# Fitting a nanobody to a DUF3168 protein

The starting design is a 120-residue nanobody that sits against a helix and nearby loops of its target, a DUF3168 domain-containing protein from Actinomycetes. All structures and binding effects here are computed predictions, not measurements.

Target sequence: MTALTPAVATAVDALREHFAGKPVEVTPDGAGGAFVIVNDIEVGPSYTPSTTWLGFQVSAAYPSADVYPHYTGKLTRTDGQPHGPAIQQVDWQNRPAMQLSRRSNGWRAGIDNAALKAEKVITWLVTQ

Starting nanobody: QVQLVETGGGLVQAGGSLRLSCAASGNIGDIALEGWFRQAPGKQRELVAAITIRGRTLYADSVKGRFTISRDNTKGSVYLQMNSLKPEDTAVYYCAALAALSPFEDHIYWGRGTQVTVSS

Backbone model:
Amino acid sequence: MTALTPAVATAVDALREHFAGKPVEVTPDGAGGAFVIVNDIEVGPSYTPSTTWLGFQVSAAYPSADVYPHYTGKLTRTDGQPHGPAIQQVDWQNRPAMQLSRRSNGWRAGIDNAALKAEKVITWLVTQ
Amino acid sequence: QVQLVETGGGLVQAGGSLRLSCAASGNIGDIALEGWFRQAPGKQRELVAAITIRGRTLYADSVKGRFTISRDNTKGSVYLQMNSLKPEDTAVYYCAALAALSPFEDHIYWGRGTQVTVSS
Repeated sequence: MTALTPAVATAVDALREHFAGKPVEVTPDGAGGAFVIVNDIEVGPSYTPSTTWLGFQVSAAYPSADVYPHYTGKLTRTDGQPHGPAIQQVDWQNRPAMQLSRRSNGWRAGIDNAALKAEKVITWLVTQ
Repeated sequence: QVQLVETGGGLVQAGGSLRLSCAASGNIGDIALEGWFRQAPGKQRELVAAITIRGRTLYADSVKGRFTISRDNTKGSVYLQMNSLKPEDTAVYYCAALAALSPFEDHIYWGRGTQVTVSS
């Protein structure tokens, strides 16, 4: 099993601190990166269920590489509308999931980081 | 289109305080979060603090406990209260808004920046 790179380990620590009070699951990806699942993410009354998990991979190329895409559990919109084109139904890490395709426009190490990106994606999801 | 204007920068002695304000104008729809970045001479621009529309905050380790980001939802303004300032906080501070430009990507809008200089 390949250990996490120092940058990935640092990102994981920052994620645990940022999401303190929420269970965070981390699984090495075997190549120096990690799969991360943050549980108990509130997505608000626009969805059923209104709480889900958020999953993503922090690759060994981080911080130069974007964190993309992200995943949640399956959600249904309470307004009866279908999800938009950035959301696909998939299986991820042996879980039924929605893939949230939110690529950064010009990812920049030192400006963008895994915790900031997670918040950008969550906020986008909850304002749909 | 979002336009961001920073105010509140200036010269302050070490240990002092400043409050930065960011006024946003234009169509604010699709903004995911707002925040402050800073850039010292010869260094890369770095995150200082960010706040989501739901109020969740992010801080750089170097400013935790000294800086507080807040948002006035009535005015649509974002503030950065900076206490216990140190010479290493000297930088141009930029207000930023992070927006979705398409279903697949986002973008950062930047203000012009405001200078903060902390003297010993």

Numbering is sequential along each chain, not by an antibody scheme. CDR1 and CDR2 lie along the target helix from A115 to V126, while CDR3 meets both that helix and the loop carrying target R102 and N105. Framework residues F37 and W110 rest on target I111.

## 1. D106->S

What happens when serine replaces the aspartate at CDR3 position 106? The design scores far below the start. D106 forms a salt bridge with target K120 and hydrogen bonds to the backbone of target N105. With serine, the complex cannot be modelled reliably, so the lost charge is a likely cause, though only an inferred one.

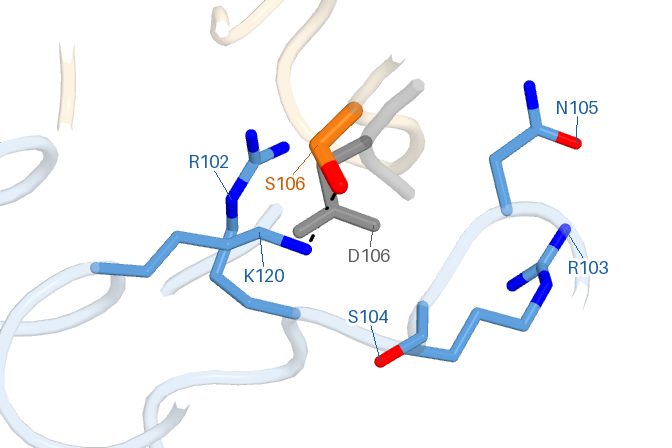
D106->S near target R102, N105 and K120, with the old side chain gray, the new one orange and target residues blue. Here and below, any dashes link polar atoms that lie close in one sampled model; the text follows the consensus of the predictions, so the two can differ.

## 2. A32->R

How does a long arginine fare in place of CDR1's small A32? It is predicted to boost binding, and this design becomes the running best. Alanine touches target T123, whereas arginine reaches T127, lying against it and making a hydrogen bond. That reach plausibly helps, although the whole nanobody also shifts, moving its F37 from target I111 to L116.

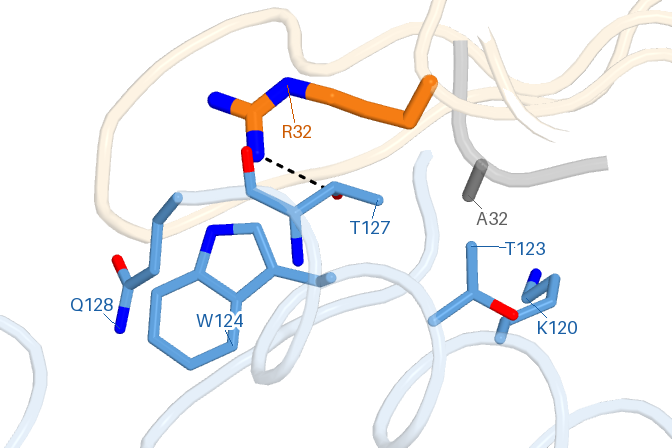
A32->R beside target T123, W124 and T127.

## 3. R54->F

What follows from trading a CDR2 arginine for phenylalanine? The design scores far above the running best, and the mutation is kept alongside R32. By now R54 only grazes the end of the target helix. F54 settles against target T123, V126 and T127, whose methyl groups probably suit a nonpolar ring better than a charged chain. The pose shifts again, returning binder F37 to target I111.

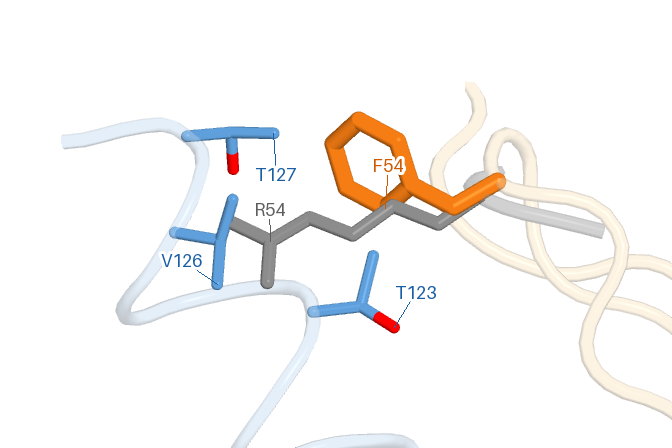
R54->F near target T123, V126 and T127, with the old binder laid onto the new pose.

## 4. E105->D

Does it matter if CDR3's E105 keeps its charge but loses a carbon? This mutation is predicted to diminish binding, so glutamate stays. Both residues make a backbone hydrogen bond with target R102. Glutamate lies against target R103, while aspartate forms a salt bridge with it. That exchange looks favorable, so the contacts do not explain the loss.

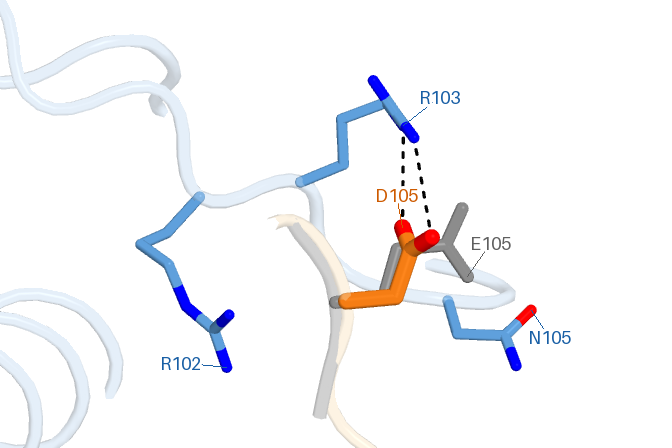
E105->D among target R102, R103 and N105.

## 5. I53->S

What does a small polar residue do in place of CDR2's I53? The design scores far below the running best. Isoleucine presses on target T123, but serine scarcely reaches T123 or T127, suggesting that nonpolar bulk matters here. Binder L47 also loses its backbone hydrogen bond with target G110.

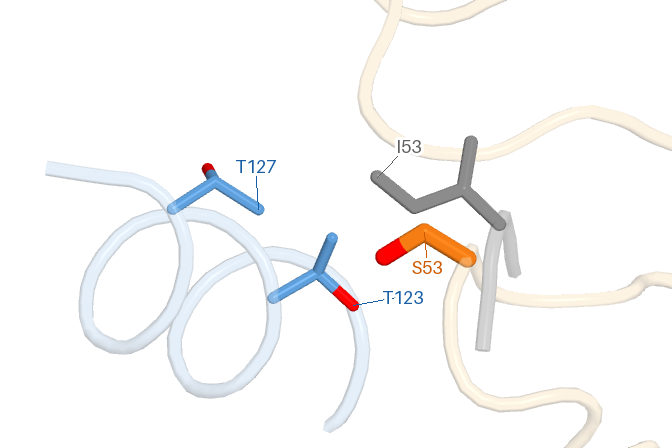
I53->S next to target T123 and T127.

## 6. D106->Y

How about an aromatic ring at binder position 106? Tyrosine is predicted to diminish binding greatly. In the running best, D106 pairs with the positive charge of target R102. Tyrosine, like serine, cannot supply that salt bridge, which may be why neither yields a dependable pose.

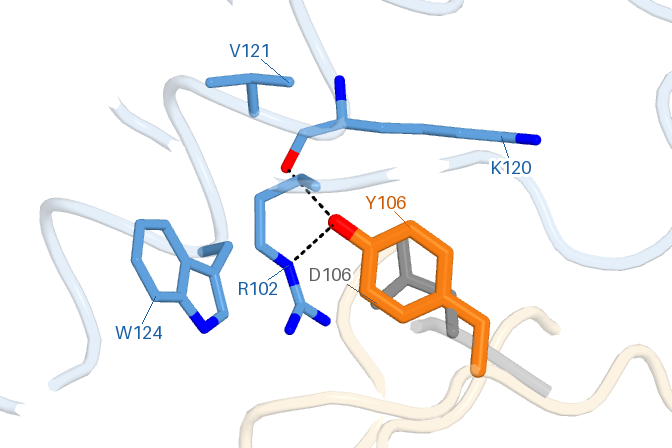
D106->Y with target R102, K120 and W124.

## 7. L58->Y

What if CDR2's L58 becomes tyrosine? This design scores far below the running best. Leucine nestles among target H18, A115 and L116. The tyrosine variant has no trustworthy placement to inspect, but a large, rigid ring may fit that space poorly.

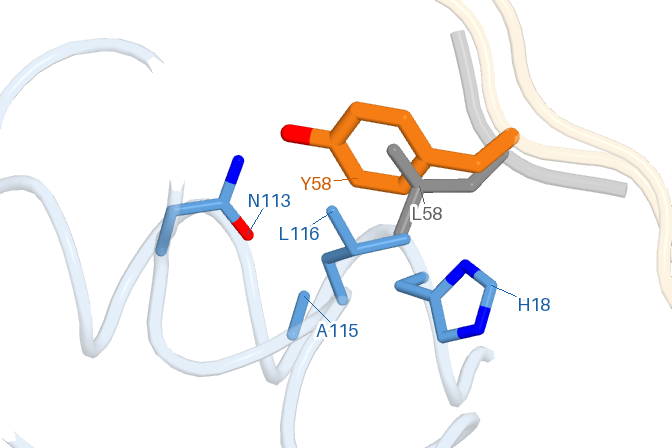
L58->Y near target H18, A115 and L116.

## 8. F104->L

Can leucine stand in for CDR3's F104? The swap is predicted to diminish binding sharply. Phenylalanine covers target P85 and A86. Leucine keeps A86 and the backbone hydrogen bond with target R103, but loses P85. Aromatic rings often stack well on proline, so that is probably the costly loss.

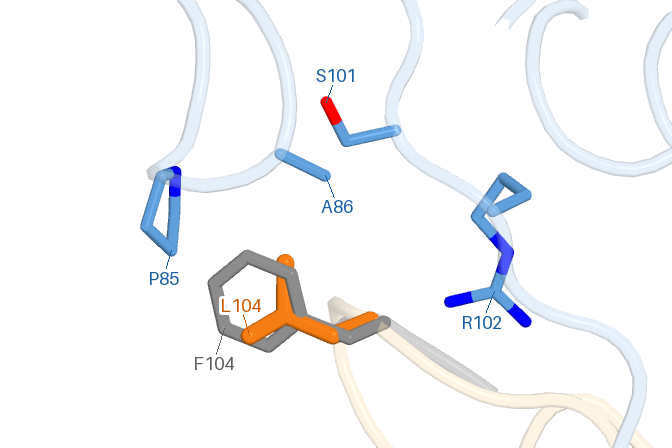
F104->L beside target P85 and A86.

## 9. L58->V

How does binder position 58 respond to a smaller side chain? Valine scores about level with the running best, and leucine stays. Valine gives up leucine's contact with target H18 but keeps A115 and L116, while binder L47 now also touches L116. A compact aliphatic group appears sufficient.

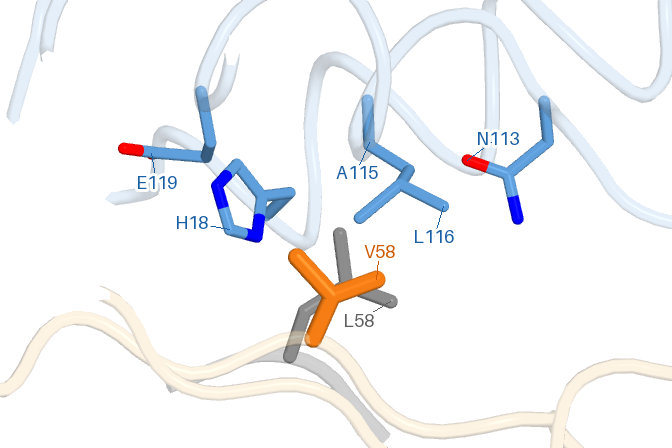
L58->V among target H18, A115 and L116.

## 10. L98->Y

What comes of putting tyrosine at CDR3's L98? The mutation is predicted to boost binding and joins R32 and F54 in the running best. Both side chains lie against target K120, so the visible gains are elsewhere: binder D106 regains its salt bridge with K120, and binder L33 meets target E119. The ring may help position the lysine for that bridge.

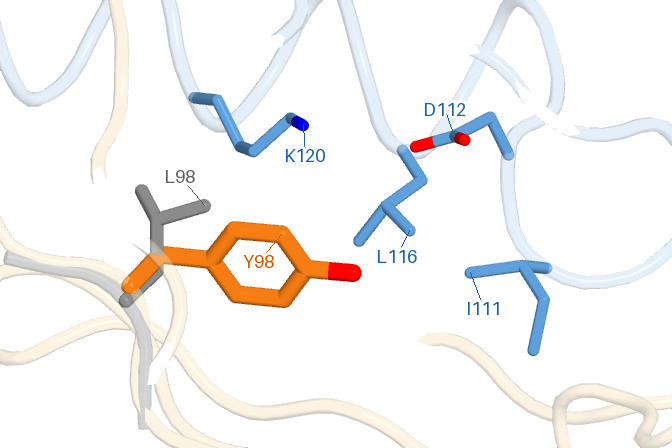
L98->Y with target D112, L116 and K120.

## 11. P103->D

What does an added negative charge do at CDR3's P103? The design scores below the running best. Aspartate preserves proline's contact with target P85 and the backbone hydrogen bond with target R102. Elsewhere, binder Y98 gains contacts while binder L47 loses its bond to target G110. These mixed changes offer no clear cause, though proline's stiffness may help shape the loop.

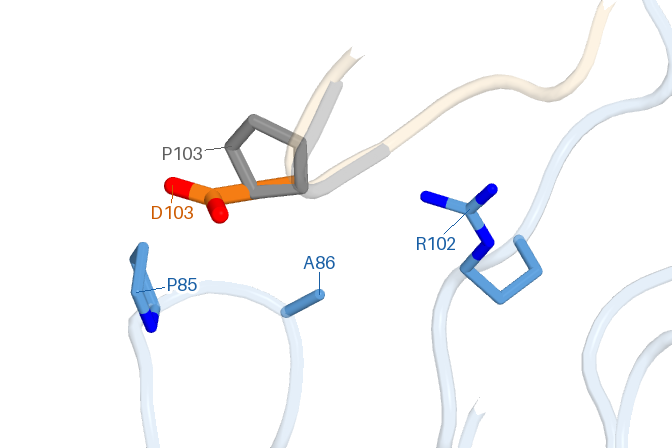
P103->D near target P85, A86 and R102.

## 12. F104->Y

Does adding a hydroxyl to binder F104 change anything? Predicted binding stays about the same, and phenylalanine is retained. Tyrosine likewise covers target P85 and A86 and holds the backbone bond to target R103. Set beside the leucine result, this points to the ring as the useful feature.

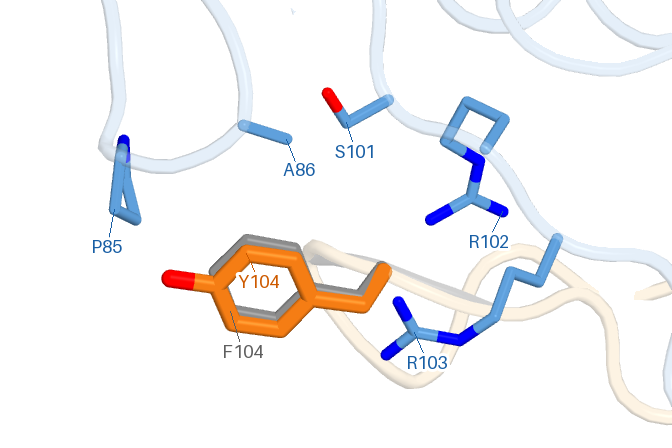
F104->Y beside target P85, A86 and R103.

## 13. S102->V

What happens when CDR3's polar S102 turns into valine? The design scores about even with the running best and is not carried forward. Either residue bonds to target R102 through the backbone, which probably makes the side chain secondary. A new hydrogen bond from binder R56 to target H18 brings no evident gain.

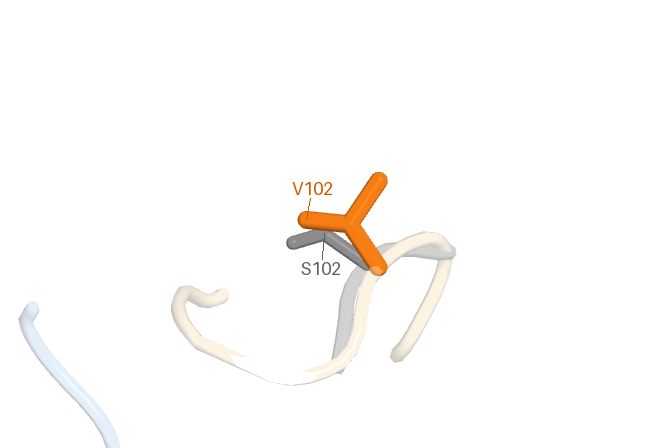
S102->V, with no target residue close enough to be drawn.

## 14. D106->R

What is the effect of reversing the charge at binder position 106? Arginine scores far below the running best. D106 now bridges to both target R102 and K120, and a positive side chain would presumably be repelled there. No reliable pose emerges, just as with the other replacements that remove this acid.

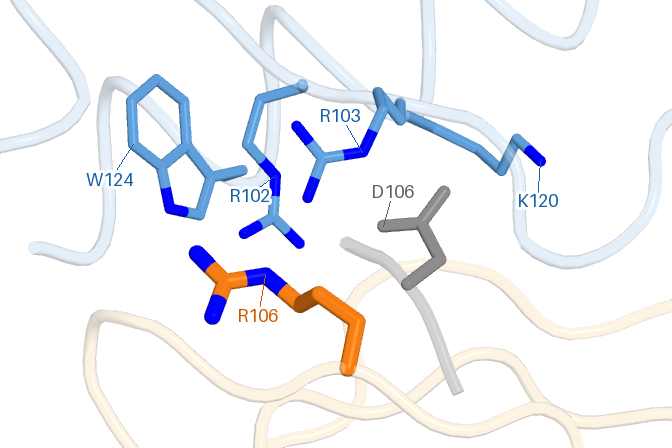
D106->R near target R102 and K120, with the variant laid onto the earlier design's pose.

## 15. Y98->K

How does lysine compare with the binder's new Y98? It is predicted to diminish binding by a wide margin. Lysine makes a salt bridge with target D112 but abandons tyrosine's contact with target K120, and binder L33 leaves target E119. Uncharged bulk against K120, which leucine also provides, seems worth more than the new charge pair.

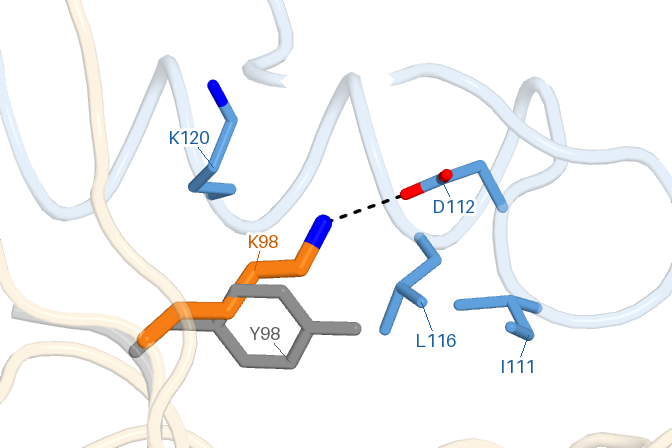
Y98->K with target D112, L116 and K120.

## 16. L58->F

What about a ring without a hydroxyl at binder position 58? Phenylalanine scores far below the running best. It keeps leucine's contacts with target H18 and A115 but loses L116. The links from binder L47 to target G110 and from binder D106 to target K120 also break. Since tyrosine fares badly too and valine is tolerated, ring bulk is the likely problem.

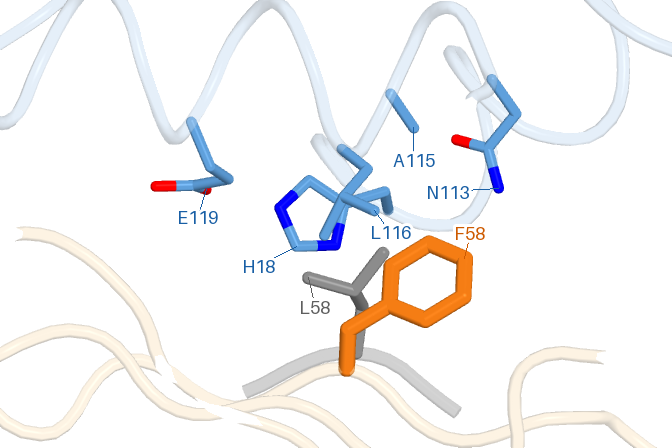
L58->F among target H18, A115 and L116.

## 17. S102->T

Does an extra methyl group matter on binder S102? Threonine leaves predicted binding essentially unchanged, so serine remains. The backbone hydrogen bond with target R102 persists, as it does with valine, again suggesting that these small side chains contribute little.

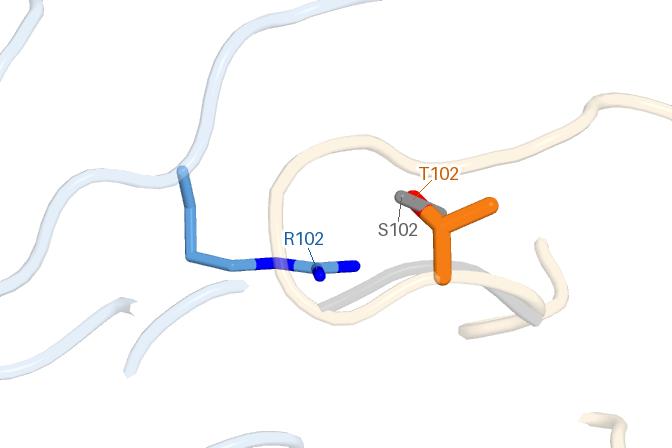
S102->T near target R102.

## What the target favors

The best design overall is A32->R/R54->F/L98->Y, which scores far above the start and has a confidently modelled interface.

Final nanobody: QVQLVETGGGLVQAGGSLRLSCAASGNIGDIRLEGWFRQAPGKQRELVAAITIFGRTLYADSVKGRFTISRDNTKGSVYLQMNSLKPEDTAVYYCAAYAALSPFEDHIYWGRGTQVTVSS

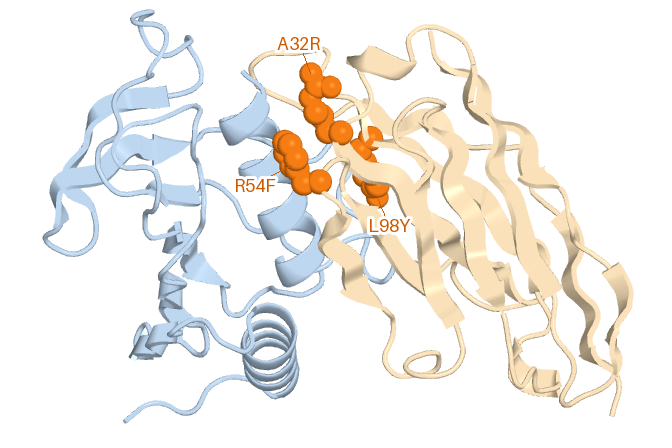
The whole final complex, with the target pale blue, the binder pale orange and the side chains that differ from the start as orange spheres.

Along the target helix, the predictions favor nonpolar cover for T123, V126 and T127 from binder I53 and F54, with binder R32 adding a hydrogen bond to T127. Binder position 58 suits leucine or valine against target A115 and L116.

In CDR3, they favor tyrosine at 98 against target K120, an aromatic ring at 104 over target P85, and aspartate at 106 between target R102 and K120. Binder P103 and E105 are each preferred to aspartate, while binder position 102 accepts serine, valine or threonine.

The binder changes to avoid, given their large predicted costs, are removing the acid at 106, putting a ring at 58, shrinking 53 to serine, placing lysine at 98 and giving up the ring at 104.